The target is the large ribosomal subunit protein uL24 from Caulobacter vibrioides.

Target sequence: MAAKIKKGDRVVVLAGKDKGKQGSVLQVLPKDNRVVVEGVNMVSRHTKPTQADPQGGIKNKEAALHVSNVAVVDSNGKPTRVGFKIEGDKKVRVAKTTGEVING

Starting minibinder sequence: DYYEELGYSKESAKAMDYYHDLIKAAPAEEALRYLEEFERKMPDPKYKFMVDILEGIVEDKIEEEQ

Folding the sequences together gives this model.
Amino acid sequence: MAAKIKKGDRVVVLAGKDKGKQGSVLQVLPKDNRVVVEGVNMVSRHTKPTQADPQGGIKNKEAALHVSNVAVVDSNGKPTRVGFKIEGDKKVRVAKTTGEVING
Amino acid sequence: DYYEELGYSKESAKAMDYYHDLIKAAPAEEALRYLEEFERKMPDPKYKFMVDILEGIVEDKIEEEQ
């Protein structure tokens, strides 16, 4: 199955504590089928002291979430499914709600 | 609830959340059976968005188990 979500996509969360939140994809973890979404799935991390951060301590950071828990939003901000079409020799992503090509 | 904000009834939103949780937790063969069950219960085209979400999860599971 071709990857449907890419870095920079705008997505909405479908389940869990952040259901209904939207944000931009900061990172895709394709081997785990997970994504990191800006401002979503915030967790506290225990960090060890380092030369750059000698205090260490608890930091807040976006944790990855499984792609089954997000949907891409279209150019109108409406949740959409990602489809594919062939343009020439190239497979491109489209938003099924608008028929528009999704950049990325 | 997010699905209610999209215009779905409270009952259909609850059904979607139920099947979403079941399918996420199940192995591919079982998840496929849940998807088929959801499709039978939700034949109206307005539910195609929900069906497509669940179908994508099942497809990913099938690919992972190969």

Every structure described here, and every gain, loss or lack of change in binding, is a computational estimate rather than a measurement.

The binder's Ile53, in helix 4, rests against the target's Leu14. Is I53E harmful or helpful to the complex?

Prediction: Very harmful. The variant has no reliable modelled position on the target, probably because a charged glutamate is a poor partner for a nonpolar leucine. The starting design remains the current lead.

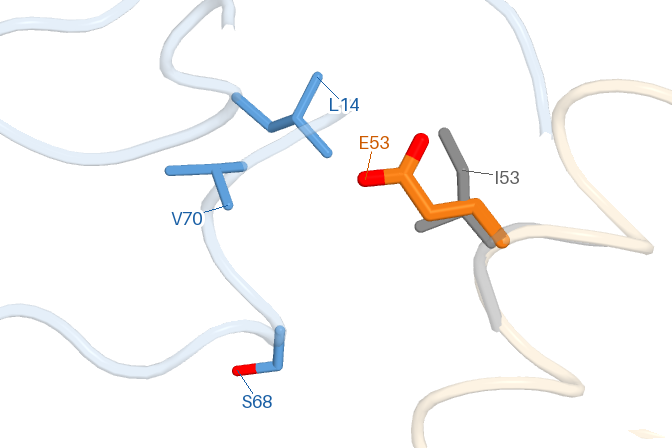
I53E laid onto the earlier pose, with the old side chain in gray, the new one in orange and target residues Leu14, Ser68 and Val70 in blue. Here and below, any dashes link polar atoms that lie close in one sampled model; the text counts only contacts that most of the models share.

In binder helix 2, Lys24 touches the target's Ser68 and hydrogen-bonds to its Asn69. In helix 4, Glu59 has no lasting contact, while Glu64 hydrogen-bonds to the target's Asn33. Is K24N/E59W/E64S an improvement over the current lead?

Prediction: No, it is a large setback, and the binder's placement becomes uncertain. Shorter side chains at 24 and 64 may fall short of their partners, but no single mutation can be blamed. All three are dropped.

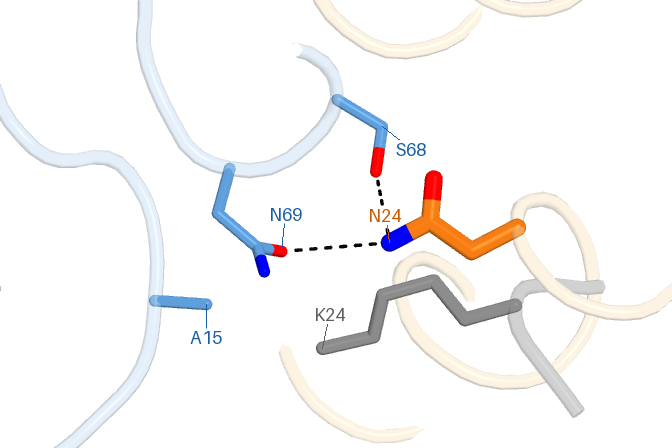
K24N, shown with target residues Ala15, Ser68 and Asn69.

The binder's Asp60, in helix 4, lies against the target's Met1. How would you characterise the effect of D60E on binding?

Prediction: Unfavourable. Computed binding suffers, and no dependable arrangement of the complex emerges. Glutamate keeps the charge and adds a methylene group, so the extra length may be awkward in this particular design. Asp60 stays.

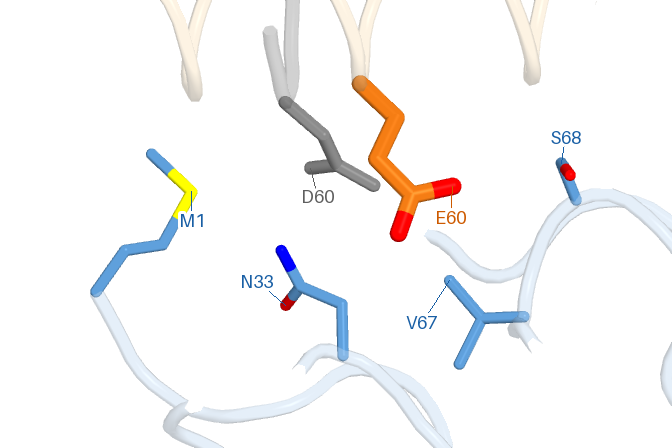
D60E, shown with target residues Met1, Asn33, Val67 and Ser68.

His20, in binder helix 2, hydrogen-bonds to the backbone of the target's Ser68. Is there any binding benefit from H20F?

Prediction: Yes, a large predicted benefit. Phe20 settles against the target's Leu14 and Ala15, which suggests that covering this nonpolar patch is worth more than the histidine's hydrogen bond.

Elsewhere, the binder's Tyr2 gains a hydrogen bond to the target's Gly77 backbone, and binder residues Tyr8 and Phe49 engage the target's Lys78. Tyr2 leaves the target's Lys19, and the binder's Lys24 and Ile57 lift off the target's Ser68. The H20F variant becomes the current lead.

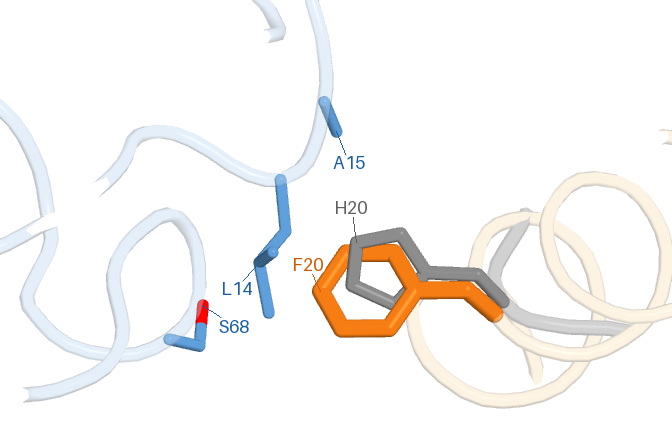
H20F, with the old binder laid onto the new pose beside target residues Leu14, Ala15 and Ser68.

Ser12, in binder helix 2, makes no consistent contact with the target. If S12A goes into the binder, is the complex more or less stable?

Prediction: Much less stable, with no trustworthy placement of the binder. The contacts do not explain this, though the serine hydroxyl might support the binder's own fold. The mutation is not kept.

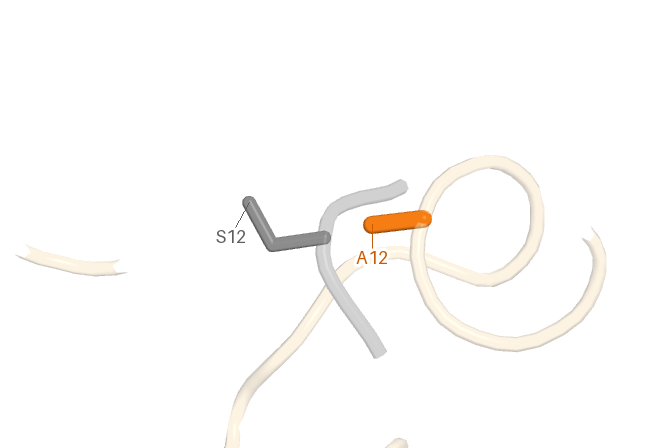
S12A, with no target residue close enough to be drawn.

Tyr2, in binder helix 1, lies against target residues Val12, Gly20 and Pro79 and hydrogen-bonds to the Gly77 backbone. The binder's Phe20 covers the target's Leu14 and Ala15, and its Lys24 hydrogen-bonds to the target's Asn69. Might you tell me whether Y2N/F20Y/K24N makes this a weaker binder?

Prediction: Yes, it is expected to be far weaker, and its position on the target is unresolved. Losing the ring at 2, bringing a hydroxyl to a nonpolar patch at 20 and shortening 24 could each contribute. The current lead is unchanged.

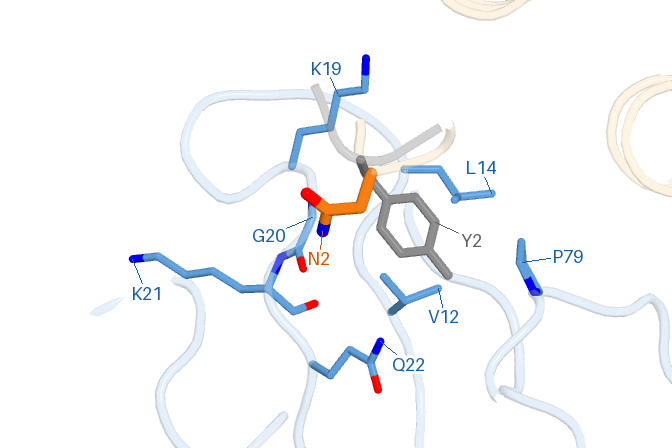
Y2N laid onto the earlier pose, among target residues including Val12, Lys19, Gly20 and Pro79.

The binder's Tyr34, in helix 3, and Met42, in a loop, have no regular partners on the target. Its Phe49, in helix 4, leans on the target's Lys78 and Pro79. Does Y34F/M42F/F49S improve on the current lead?

Prediction: Yes, it is an improvement. Phe34 and Phe42 remain out of steady contact, and Ser49 only grazes the target's Pro79 and Thr97. In binder helix 1, Tyr2 returns to the target's Lys19, Tyr3 hydrogen-bonds to the target's Leu14 backbone, and Leu6 meets the target's Lys78. In exchange, Tyr2 lets go of the target's Gly77 and Pro79, and the binder's Tyr8 loses its bond to Lys78.

A smaller residue at 49 may let helix 1 resettle, or the new phenylalanines may firm up the fold; this step cannot separate the two. All three mutations join H20F in the current lead.

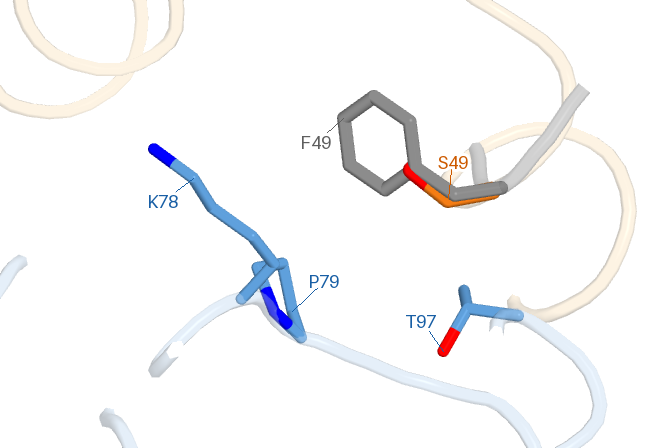
F49S, shown with target residues Lys78, Pro79 and Thr97.

In this new lead, Ser12 of helix 2 still has no lasting target contact. What effect does S12A have on binding here?

Prediction: Strongly unfavourable. Ala12 has no steady contact either, so the interface again offers no explanation. A large predicted loss in two backgrounds hints at a role for serine within the binder, and Ser12 is retained.

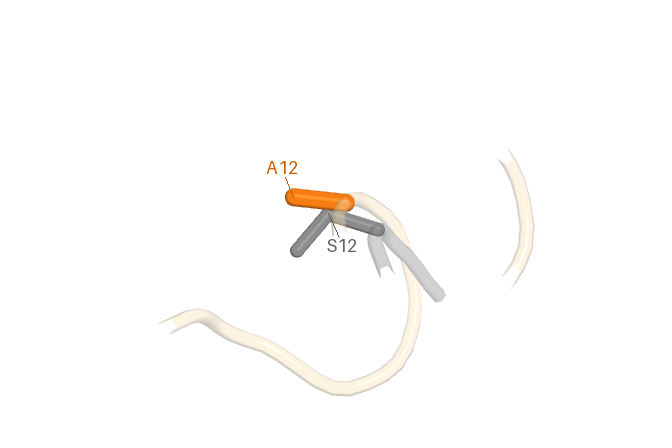
S12A in the current lead, with no target residue near enough to show.

The binder's Asp60, in helix 4, still touches the target's Met1. Does D60E bring any binding benefit to this lead?

Prediction: No benefit and no harm. Glu60 holds no steady contact, while the binder's Met50 picks one up with the target's Pro79, perhaps offsetting the loss of Met1. The cost of this mutation seems to depend on the rest of the design. The current lead keeps Asp60.

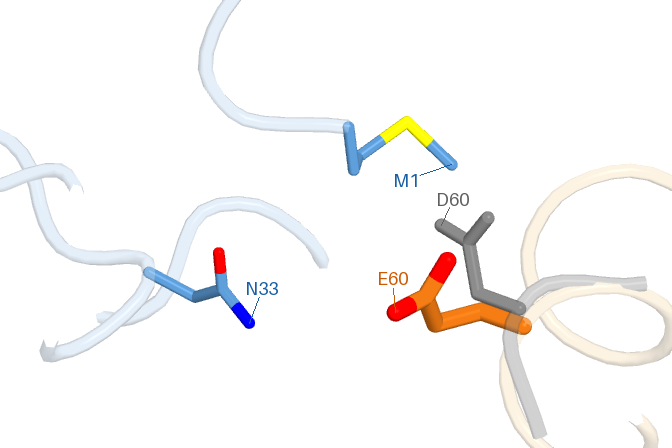
D60E, shown with target residues Met1 and Asn33.

Ile53, in binder helix 4, now sits against the target's Pro79, Thr80 and Arg81. With I53L, is the complex more or less stable?

Prediction: Far less stable. Leu53 touches the same residues, but the binder's Asp52 loses its packing and backbone hydrogen bond with the target's Arg81, and the binder's Met50 leaves the target's Leu14. New packing of binder Tyr2 on target Pro79, and binder Asp17 on target Lys19, does not compensate. Leucine is similarly nonpolar but branches farther from the backbone, so shape probably matters here. Ile53 stays.

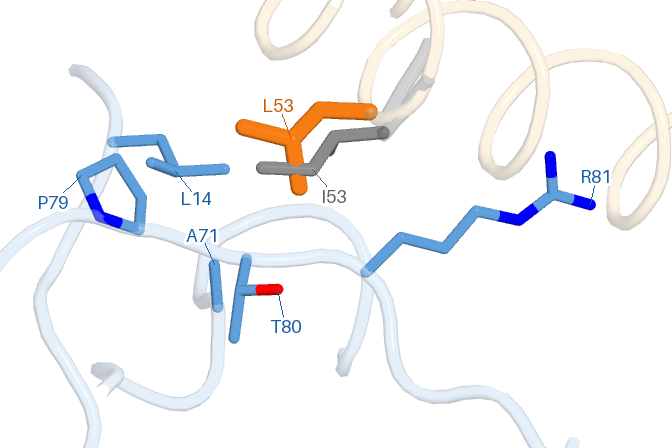
I53L, shown with target residues Leu14, Ala71, Pro79, Thr80 and Arg81.

Asp17, in binder helix 2, forms a salt bridge with the target's Lys19. Could you tell me whether D17P weakens binding?

Prediction: Yes, modelled binding is much weaker. Pro17 merely brushes the target's Ala15 and Lys19. The binder's Tyr2 also slips off Lys19, while its Phe20 gains contact with the target's Ser68. Proline removes the negative charge and cannot donate a helical backbone hydrogen bond, and either could account for the loss. The mutation is discarded.

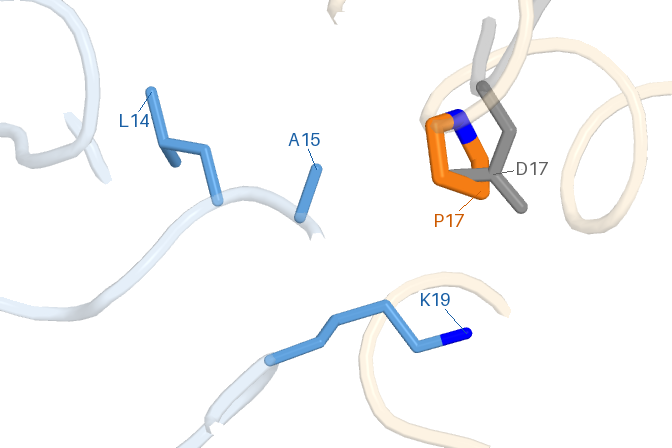
D17P, shown with target residues Leu14, Ala15 and Lys19.

Back in helix 4, the binder's Ile53 contacts the target's Pro79, Thr80 and Arg81. Does I53N help or harm the complex?

Prediction: It harms it greatly, leaving no convincing bound arrangement. Asparagine is close to isoleucine in size, but its polar amide is probably costly to bury where a hydrocarbon fits. The current lead stands.

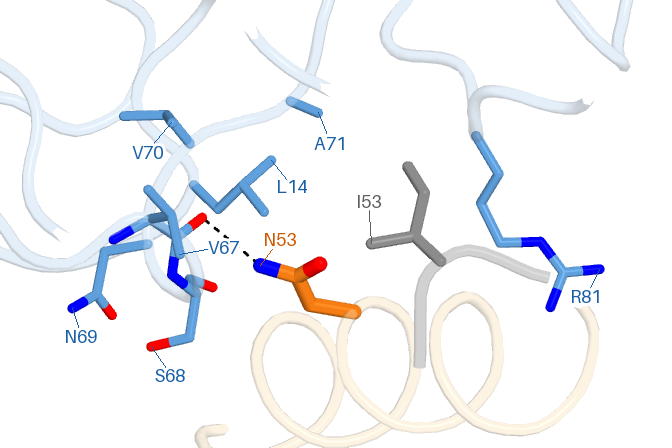
I53N, among target residues including Leu14, Val70, Ala71 and Arg81.

Asp1, at the binder's N-terminus, and Asp17, in helix 2, both form salt bridges with the target's Lys19. Gly56, in binder helix 4, only skims the target's Met1 and Arg81. Is D1Q/D17W/G56Y an improvement over the current lead?

Prediction: No, it is a long way behind, and the binder sits differently on the target. Gln1 has no steady partner, Trp17 lies against Lys19, and Tyr56 spreads over the target's Leu14, Ala71, Pro79, Thr80 and Arg81. Both salt bridges are gone, and the tyrosine may compete for the surface that the binder's Ile53 uses, though these effects cannot be told apart. None of the mutations is carried forward.

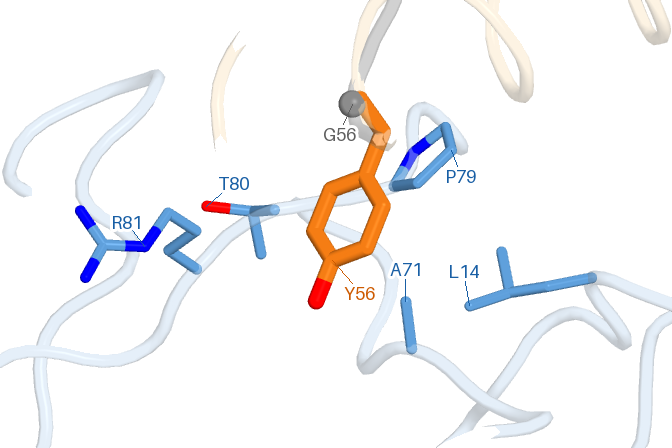
G56Y, with the old binder laid onto the new pose beside target residues Leu14, Ala71, Pro79, Thr80 and Arg81.

The binder's Asp1 and Asp17 pair with the target's Lys19, and its Glu64, near the end of helix 4, lightly touches the target's Asn33. How does D1A/D17S/E64P affect binding?

Prediction: Very unfavourably, and the complex cannot be modelled with confidence. Removing both acidic partners of Lys19 is a plausible cause, but proline could also disturb the end of helix 4. The current lead stays as it is.

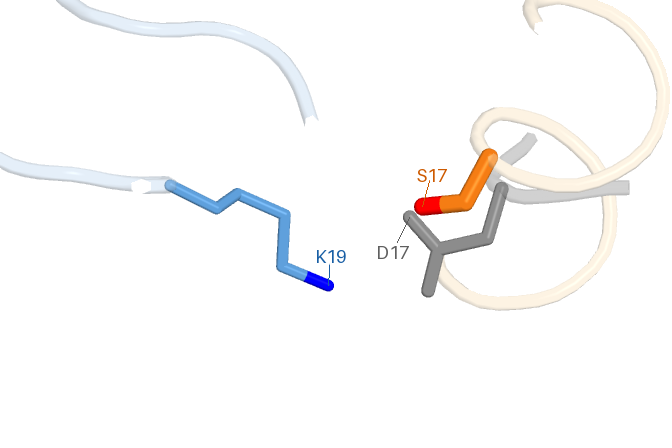
D17S laid onto the earlier pose, beside target residue Lys19.

Pro27 lies in the loop between binder helices 2 and 3, without steady target contact. Any binding benefit from P27K?

Prediction: Yes, a predicted benefit. Lys27 has no steady contact itself, but binder helix 4 gains some: Asp52 forms a salt bridge with the target's Arg81, Asp60 forms one with the target's Lys4, and Ile53 reaches the target's Ala71. Meanwhile, the binder's Leu6 leaves the target's Lys78 and Pro79, and its Lys24 loses the hydrogen bond to the target's Asn69. The effect looks indirect, perhaps because a freer loop lets the helices adjust. P27K enters the current lead.

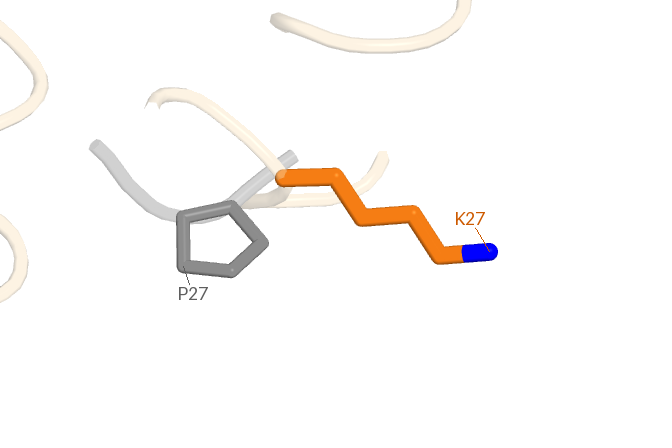
P27K, with the old binder laid onto the new pose and no target residue close enough to be drawn.

Glu64, in binder helix 4, now hydrogen-bonds to the target's His66. If E64D goes in, is the complex more or less stable?

Prediction: Much less stable. Asp64 bonds to the target's Asn33 instead, and the binder's Lys61 comes away from the target's Ser68. Since the charge is unchanged, glutamate's longer reach is probably what counts. Glu64 is kept.

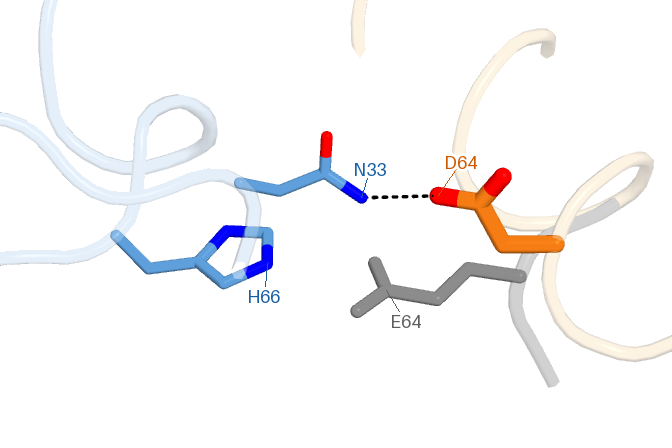
E64D, shown with target residues Asn33 and His66.

Tyr2, in binder helix 1, rests on the target's Val12, Lys19 and Gly20. Would you say that Y2D makes this a weaker binder?

Prediction: Yes, far weaker in the model, with no well-defined placement. Aspartate could in principle pair with Lys19, but it probably cannot replace the broad packing surface of an aromatic ring. Tyr2 remains.

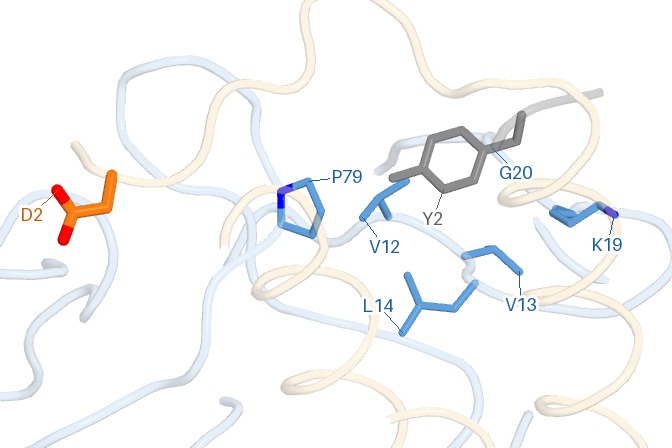
Y2D laid onto the earlier pose, among target residues including Val12, Lys19 and Gly20.

In binder helix 1, Tyr2 covers the target's Val12, Lys19 and Gly20, while Tyr3 touches Lys19 and hydrogen-bonds to the target's Leu14 backbone. Ile53, in helix 4, fits against the target's Ala71, Pro79, Thr80 and Arg81. Is Y2K/Y3R/I53V harmful or helpful?

Prediction: Very harmful, and the binder finds no reliable position. Two rings give way to positive charges that may repel Lys19, and valine offers less packing surface than isoleucine. Their separate contributions are unknown, and all three mutations are set aside.

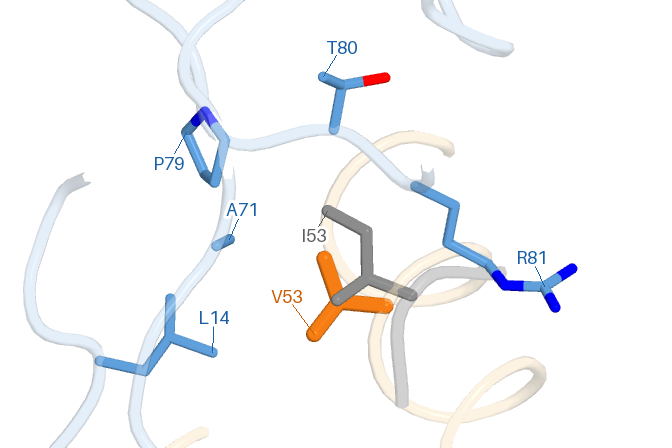
I53V, shown with target residues Leu14, Ala71, Pro79, Thr80 and Arg81.

Which design comes out best overall?

Prediction: The one carrying H20F/P27K/Y34F/M42F/F49S. It is expected to bind far better than the starting design, and its interface is modelled with confidence.

Final sequence: DYYEELGYSKESAKAMDYYFDLIKAAKAEEALRFLEEFERKFPDPKYKSMVDILEGIVEDKIEEEQ

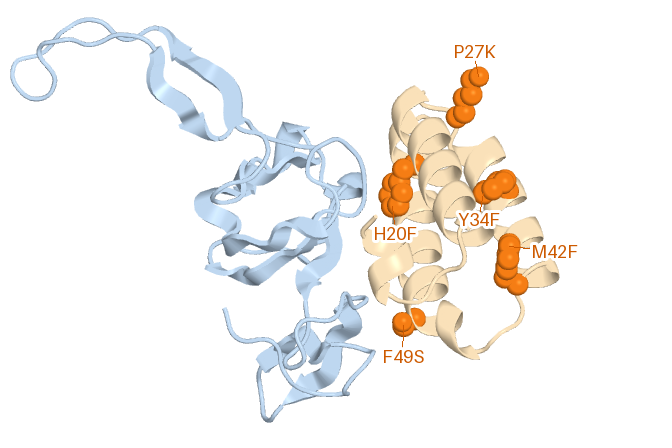
The whole final complex, with the target in pale blue, the binder in pale orange and the side chains that differ from the start as orange spheres.

What does this target want from a binder?

The predictions favour well-fitted nonpolar contacts: phenylalanine at binder position 20 over the target's Leu14 and Ala15, and isoleucine at 53 against the target's Ala71 and Pro79 to Arg81. Around the target's Lys19, they favour aromatic rings at binder positions 2 and 3, with acidic side chains at 1 and 17.

Along binder helix 4, the favoured design meets the target's positive charges with acids: Asp52 with target Arg81 and Lys96, Glu59 with Arg81, and Asp60 with target Lys4. The binder's Ile57 and Lys61 rest on the target's Ser68, and its Glu64 is long enough to reach the target's His66.

The predictions argue against polar residues or even leucine at binder position 53, aspartate at 2 or 64, proline at 17, and combinations that strip away the partners of the target's Lys19. Away from the interface, they favour serine over alanine at 12 and lysine over proline at 27, possibly through effects on the binder's own shape.